# Substitutions in a minibinder against a DUF4145 domain-containing protein

The target was a DUF4145 domain-containing protein from an Actinomycetes bacterium.

Target sequence: MPATPDARWTQFQEPTEPGLVKGSIVSFDGLERVAASWPEILPAELDHGTASLLRTARSLFVHAWFDYEFLAIACLTALQAVEAAVRDLYPEASKVPFARLVQRARTQGVLSEAMADLADTAVELRNLVAHPEQLVAFSPGMAESVLENSHRLVAVLAASLRERDDRHKQPPLQSDE

Starting binder sequence: MKYEKLTKKELKKVKNLLRFLFGPEIKESVIERVVDALNKGDYEKAQKILSRLDPGGPTIFKVDDGKVIFVFRR

A model of the two together, with the target as the first chain:
């Protein structure tokens, strides 16, 4: 493939309402800066597979500069990382659907109501992107938001997993009651 | 296509989708204007508001089972 921008980036129009869309992403360096701004998640906090999905999603997002179709694939990959992060919390429930694991995380307080609503939306978007009967292409602004929200969700889930692991490593605080 | 008013549950889902797709920069007043237009069946108005946020963004239409679907441009 020639190292030229995808022609569809020349069709990007600045929003007419400033501050509602992140318009600074119309360059390779701009995409890199956006990806660098997402929540940092320490590799030790994530399962290797989950971390690999996030890294791949970031790479696809940045390389969408050369192939606009990578925006949708980056979104799908990031949404898969959210699912993987939830499954890392529930390794015994490998057969349980993603949507039900999100509900479990909500009822157990792993996700606040706001974060659980975000996770429910991630489930819906993952299903939408996976269905070929709809032609789904994400705009750069939407892809930026999906990737950012996916990183936020994974960060919360990773923090919960680390907190649980820390409790298992510490001697139990024995209640004398 | 027959107009069907969105349920409270469907309205919540649409709001959450907008927050997810347009990130923390979207103002709640903009979300409410989009939802109000959708609930009145004024899809042209909803589309106009979204196009100001993201000119390359989705085309809105109502489809089966009363769901609002965002069709993303290629």
């Amino acid at each position: 493939m020639p190292a030229t921008p995808d022609a569809r980036w020349t069709q990007f129009q600045e929003p007419t309402e400033p501050g509602l869309v992140k318009g600074s992403i119309v360059s390779f360096d701009g995409l890199e800066r956006v990806a660098a701004s997402w929540p940092e998640i320490l590799p030790a906090e994530l399962d290797h597979g989950t971390a690999s999905l996030l890294r791949t999603a970031r790479s696809l997002f940045v390389h969408a500069w050369f192939d606009y179709e990578f925006l949708a694939i980056a979104c799908l990959t990031a949404l898969q990382a959210v699912e993987a992060a939830v499954r890392d919390l529930y390794p015994e429930a490998s057969k349980v659907p993603f949507a039900r694991l999100v509900q479990r995380a909500r009822t157990q307080g792993v996700l606040s109501e706001a974060m659980a609503d975000l996770a429910d939306t991630a489930v819906e978007l993952r299903n939408l992107v996976a269905h070929p009967e709809q032609l789904v292409a994400f705009s750069p602004g939407m892809a930026e938001s999906v990737l950012e929200n996916s990183h936020r969700l994974v960060a919360v889930l990773a923090a919960s997993l680390r907190e649980r692991d820390d409790r298992h490593k510490q001697p139990p605080l024995q209640s004398d009651e | 296509m027959k107009y069907e008013k969105l349920t409270k549950k469907e309205l919540k889902k649409v709001k959450n989708l907008l927050r997810f797709l347009f990130g923390p920069e979207i103002k709640e007043s903009v979300i409410e204007r989009v939802v109000d237009a959708l609930n009145k069946g004024d899809y042209e108005k909803a589309q106009k508001i979204l196009s100001r946020l993201d000119p390359g963004g989705p085309t809105i239409f109502k489809v089966d089972d009363g769901k609002v679907i965002f069709v993303f441009r290629r």

All structures and outcomes described here were predicted by computation, and none was measured in an experiment.

## F72P

F72P replaced a binder loop residue that lay against the target's A137 and M142. Predicted affinity was essentially unchanged, and the starting design remained the baseline. The proline only grazed target L135 and A137, which suggested that the aromatic ring contributed little in this setting.

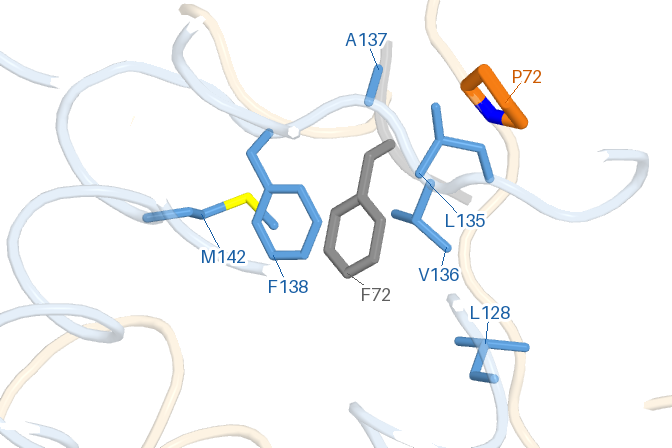
F72P near target A137 and M142, with the old side chain in gray, the new one in orange and target residues in blue. Dashes in these pictures mark polar contacts in a single prediction; the text goes by what most predictions agree on, which may be fewer bonds.

## L21F

In the binder's first helix, L21 contacted target L125 and M142, and its backbone hydrogen-bonded to target S145. L21F produced a predicted loss and was dropped. The phenylalanine kept those interactions and also reached target F138 and V146, but binder F20 lost contact with target L79, and the backbone of binder G23 lost its hydrogen bond to S145. The larger ring may have fitted only by displacing its neighbors.

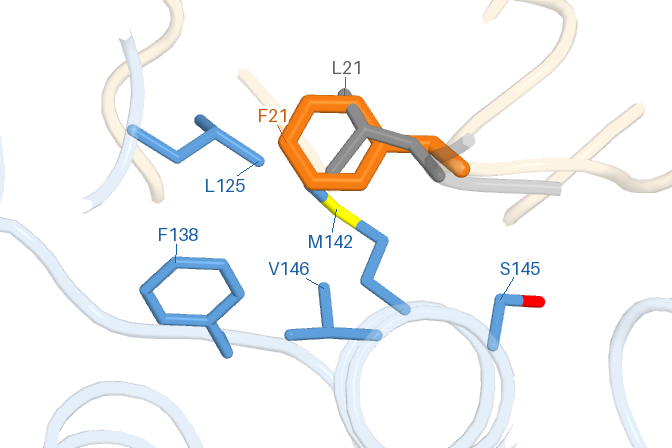
L21F among target L125, F138, M142, S145 and V146.

## F70L

F70L fell in the binder's second strand, where the phenylalanine had no persistent contact with the target. The model found no appreciable difference, so the baseline stood. The leucine merely brushed target Q134, consistent with a peripheral position at this stage.

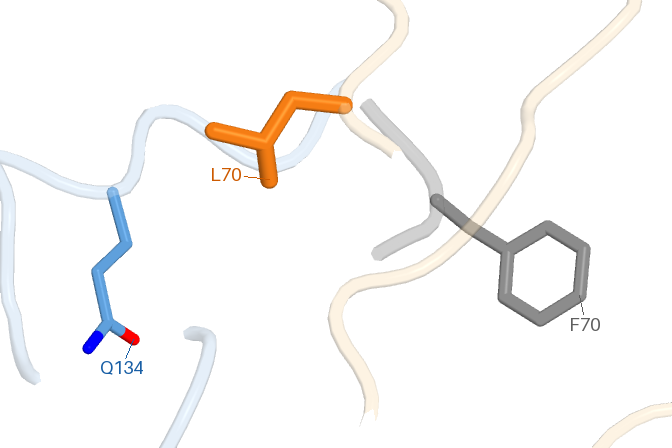
F70L near target Q134, with the old binder superposed on the new pose.

## R73Y

Binder R73, in the terminal loop, made only glancing contact with target A137. With R73Y, predicted affinity stayed about level, and the substitution was not retained. The tyrosine skimmed target V136 and A137, so neither the charge nor the ring appeared to matter much here.

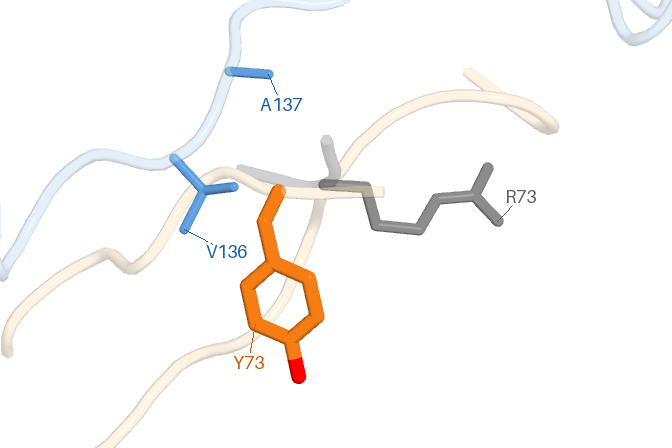
R73Y beside target V136 and A137.

## R19F

R19F altered the first helix, where the arginine had lightly touched target N149. The variant gave a predicted gain and became the baseline. The phenylalanine rested against target L118. A nonpolar ring probably covered this leucine better than a flexible, charged side chain could, extending the hydrophobic patch already used by binder F20.

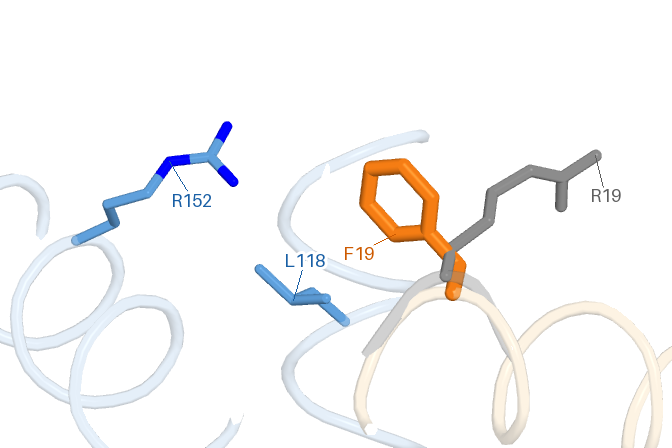
R19F with target L118 and R152.

## G56E/G57A

G56E/G57A replaced adjacent glycines in a binder loop. G56 had grazed target Q13, while G57 had no lasting target contact. By the model, this variant was more likely to bind, and both substitutions entered the baseline.

Binder E56 lay against target F12 and hydrogen-bonded to the backbone of target Q13, while A57 brushed target S139 and M142. Elsewhere, binder F72 gained a backbone-to-backbone hydrogen bond with target A137, and binder V30 lost contact with target E17. The new bonds may have helped, as may the reduced flexibility of a loop with fewer glycines, but neither substitution was tested alone.

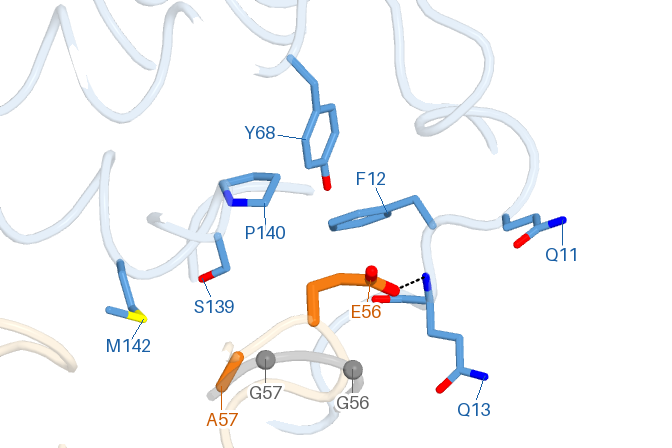
G56E/G57A near target F12, Q13, S139 and M142.

## K13Q/E25M/E56T

K13Q/E25M/E56T neutralized three charged binder residues. K13, in the first helix, had formed a salt bridge with target E124. Of the loop residues, E25 had grazed target P18, and E56 had engaged target F12 and Q13. Predicted affinity was lower, and the baseline was kept.

The glutamine still touched E124 but could not form a salt bridge, the methionine met target E144, and the threonine only skimmed target S139 and M142. Binder P24 gained contact with target S145, but binder P55 left target Q13, and the backbone hydrogen bonds from binder G23 and F72 disappeared. The combined loss of polar interactions plausibly outweighed the new packing.

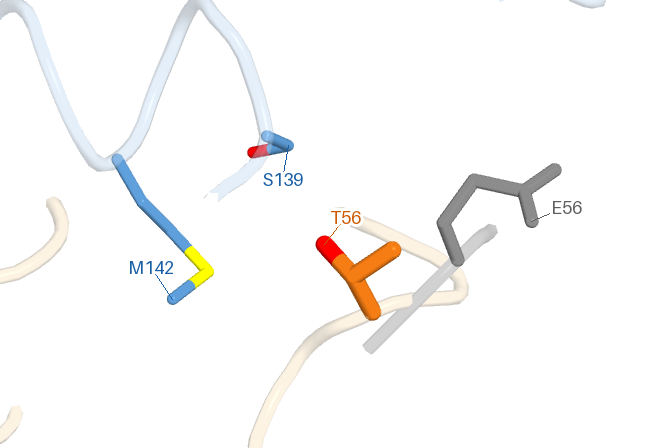
E56T near target S139 and M142, with the old binder superposed on the new pose.

## K12H/D54Y/P55L

Binder K12, in the first helix, formed a salt bridge with target D117. In the loop after the third helix, D54 hydrogen-bonded to target S139, and P55 lay against the stretch around target Q13. K12H/D54Y/P55L caused a large predicted loss and was discarded.

The histidine scarcely reached D117, the tyrosine traded the hydrogen bond for contact with target M142, and the leucine touched target Q13 and E14. Binder F72 also lost its bond to target A137 and its contact with F138. Removing polar anchors along with a loop-stiffening proline may have unsettled the interface, though the individual effects could not be separated.

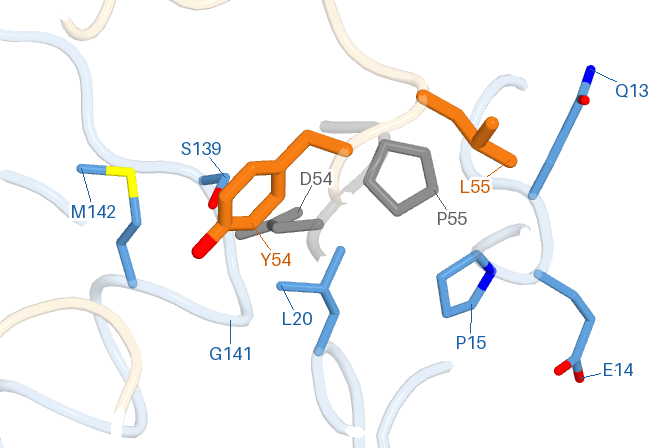
D54Y/P55L near target Q13, E14, S139 and M142.

## F20Y/F70L/F72L

F20Y/F70L/F72L changed three binder phenylalanines. F20, in the first helix, occupied a pocket formed by target L79, L118, T121, A122, L125, V146 and N149. In this baseline, F70 touched target L128, and F72 contacted target L125, V136, F138 and M142 while bonding to the A137 backbone. Predicted affinity was higher, and all three substitutions were carried forward.

The tyrosine kept the pocket contacts, reached target L153 and hydrogen-bonded to target S150, although its backbone no longer bonded to S145. Binder L70 lay against target E124 and L128, and L72 against target L128, V136 and F138, with the A137 bond intact. The backbone of binder F19 gained a hydrogen bond to target N149, binder E25 paired with target K22, and binder L53 met target L20, whereas the K13 salt bridge was lost. A hydroxyl finding a partner within a largely nonpolar pocket offered an attractive explanation, but the leucines could also have contributed.

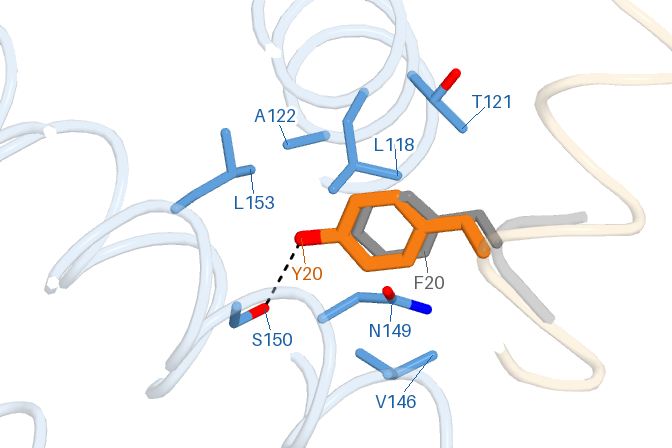
F20Y among target L118, T121, A122, V146, N149, S150 and L153.

## N16A/P24K/L72P

Binder N16, in the first helix, had grazed target D117 and T121, and P24, in the following loop, had rested on target E148. L72 held the contacts around target A137 just described. N16A/P24K/L72P was much less likely to bind, by the model, and was not adopted.

The alanine brushed T121, the lysine sat near the like-charged target R152, and the new proline touched target L135 without the A137 bond. The K13 salt bridge returned, but binder F19 and E56 lost their hydrogen bonds. Charge repulsion may have contributed, as may proline's lack of a backbone amide hydrogen. Proline had been tolerated at position 72 in the starting design, which had no A137 bond to lose.

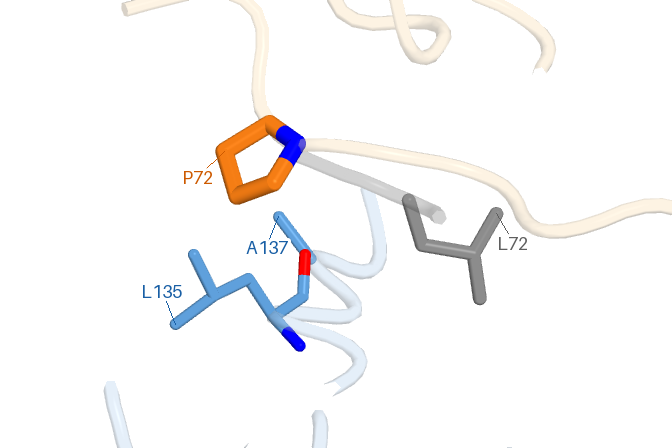
L72P near target L135 and A137, with the old binder superposed on the new pose.

## Y20F/E25S/L72P

Y20F/E25S/L72P involved the binder's hydrogen bonds to target S150 and A137, along with E25, which paired with target K22 but also lay near the like-charged E148. A large predicted loss followed, leaving the baseline in place.

The phenylalanine stayed in the pocket but lost target S150 and L153, the serine only skimmed target L20 and V21, and the proline made no lasting contact. Binder I60 also left target M142. Several sites apparently weakened together, so the value of the tyrosine hydroxyl alone remained unknown.

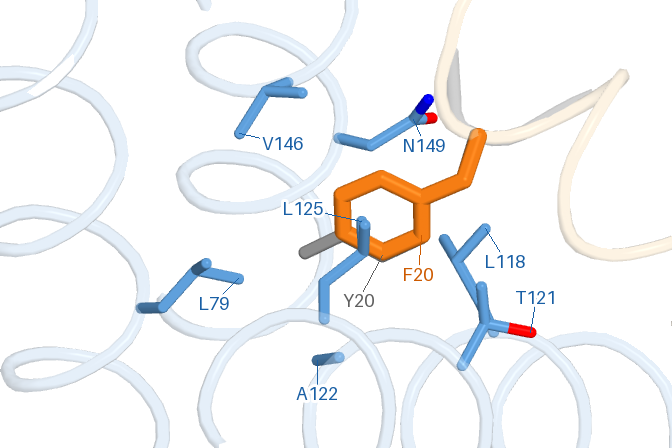
Y20F among target L79, L118, T121, A122, L125, V146 and N149.

## L53V

L53V shortened a side chain in the binder's third helix that touched target E17 and L20. Predicted affinity hardly moved, and the baseline retained leucine. The valine gave up E17 but kept L20, suggesting that a smaller hydrophobic residue sufficed.

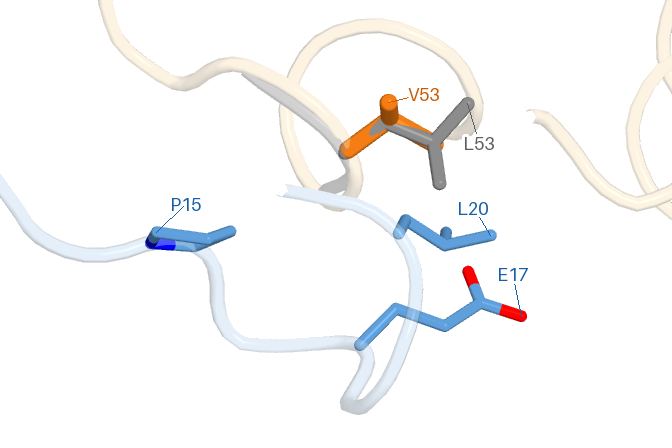
L53V near target P15, E17 and L20.

## F19L/L21D/A57L

Binder F19 covered target L118, L21 lay against target L125 and M142, and A57 grazed target S139 and M142. With F19L/L21D/A57L, predicted affinity fell sharply, and the variant was set aside. The model could not place the binder reliably, so no new contacts could be assigned. On chemical grounds, burying an aspartate against leucine and methionine seemed the likeliest cause, although it was not tested separately.

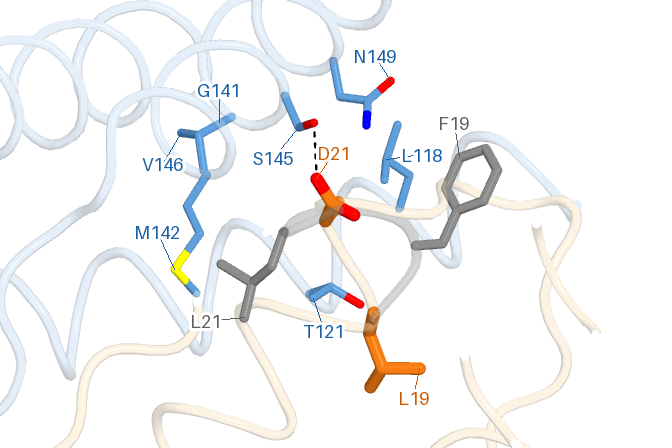
L21D and F19L near target L118, T121, M142, S145 and N149.

## K12R/L72P

K12R/L72P changed the binder's salt-bridge partner for target D117 and the leucine lying against target L128, V136 and F138. The result was a predicted loss, and neither substitution was kept.

The arginine preserved the salt bridge but approached the like-charged target R106. The proline only brushed target Q134, again without the A137 bond, and binder L70 left target E124. A restored K13 salt bridge and a hydrogen bond from binder E56 to target Y68 evidently did not compensate. Every variant containing L72P was a predicted loss, which implicated the proline without isolating it.

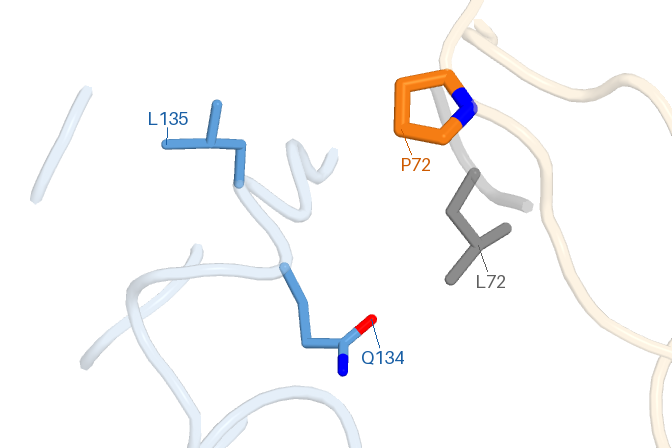
L72P near target Q134 and L135, with the old binder superposed on the new pose.

## F22P

Binder F22, at the end of the first helix, contacted target M142. F22P left the design far less likely to bind, by the model, and was rejected. No reliable binding arrangement emerged. Besides removing the ring, proline may have distorted the backbone between binder L21 and G23, both of which hydrogen-bonded to target S145.

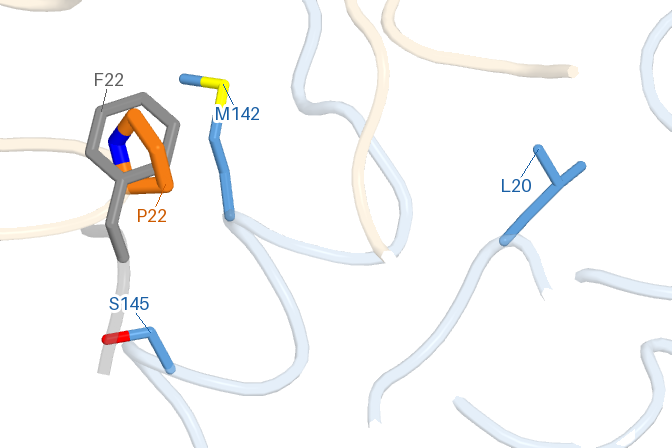
F22P near target L20, M142 and S145.

## The final design and what the predictions favored

The best design carried R19F/F20Y/G56E/G57A/F70L/F72L. Its predicted affinity was much higher than that of the starting design, and its interface was modelled with confidence.

Final binder sequence: MKYEKLTKKELKKVKNLLFYLFGPEIKESVIERVVDALNKGDYEKAQKILSRLDPEAPTIFKVDDGKVILVLRR

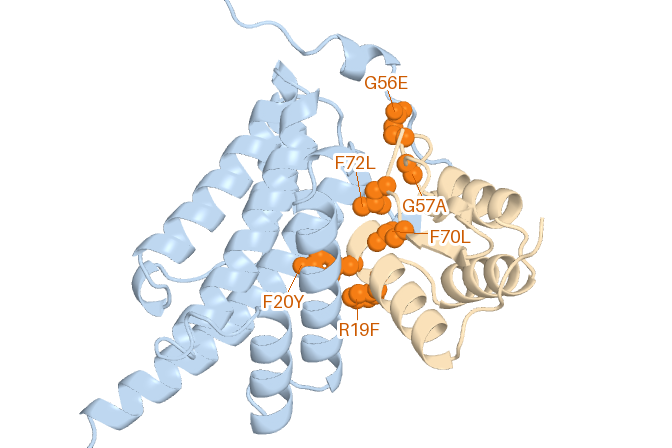
The final complex, with the target in pale blue, the binder in pale orange and the substituted side chains as orange spheres.

The predictions favored a hydrophobic face on the binder's first helix. It placed L17 against target T121 and L125, phenylalanine at 19 over target L118, leucine at 21 against target L125 and M142, and phenylalanine at 22 on M142. An aromatic ring at 20 filled the main pocket, with tyrosine also reaching target S150. Backbone hydrogen bonds to target S145 and N149 accompanied this packing.

Around that core, the favored design paired binder K12 with target D117, R52 with target E17, D54 with target S139, and E56 with the target Q13 backbone. Position 72 offered a nonpolar side chain and a backbone able to bond with target A137. Binder positions 53, 70 and 73 tolerated the alternatives tried.

The predictions argued most directly against phenylalanine at binder position 21 and proline at 22. On the weaker evidence of combined substitutions, they also disfavored a charge at 21, proline at 72 once the A137 bond had formed, removal of the polar anchors, and positive side chains near target R106 or R152.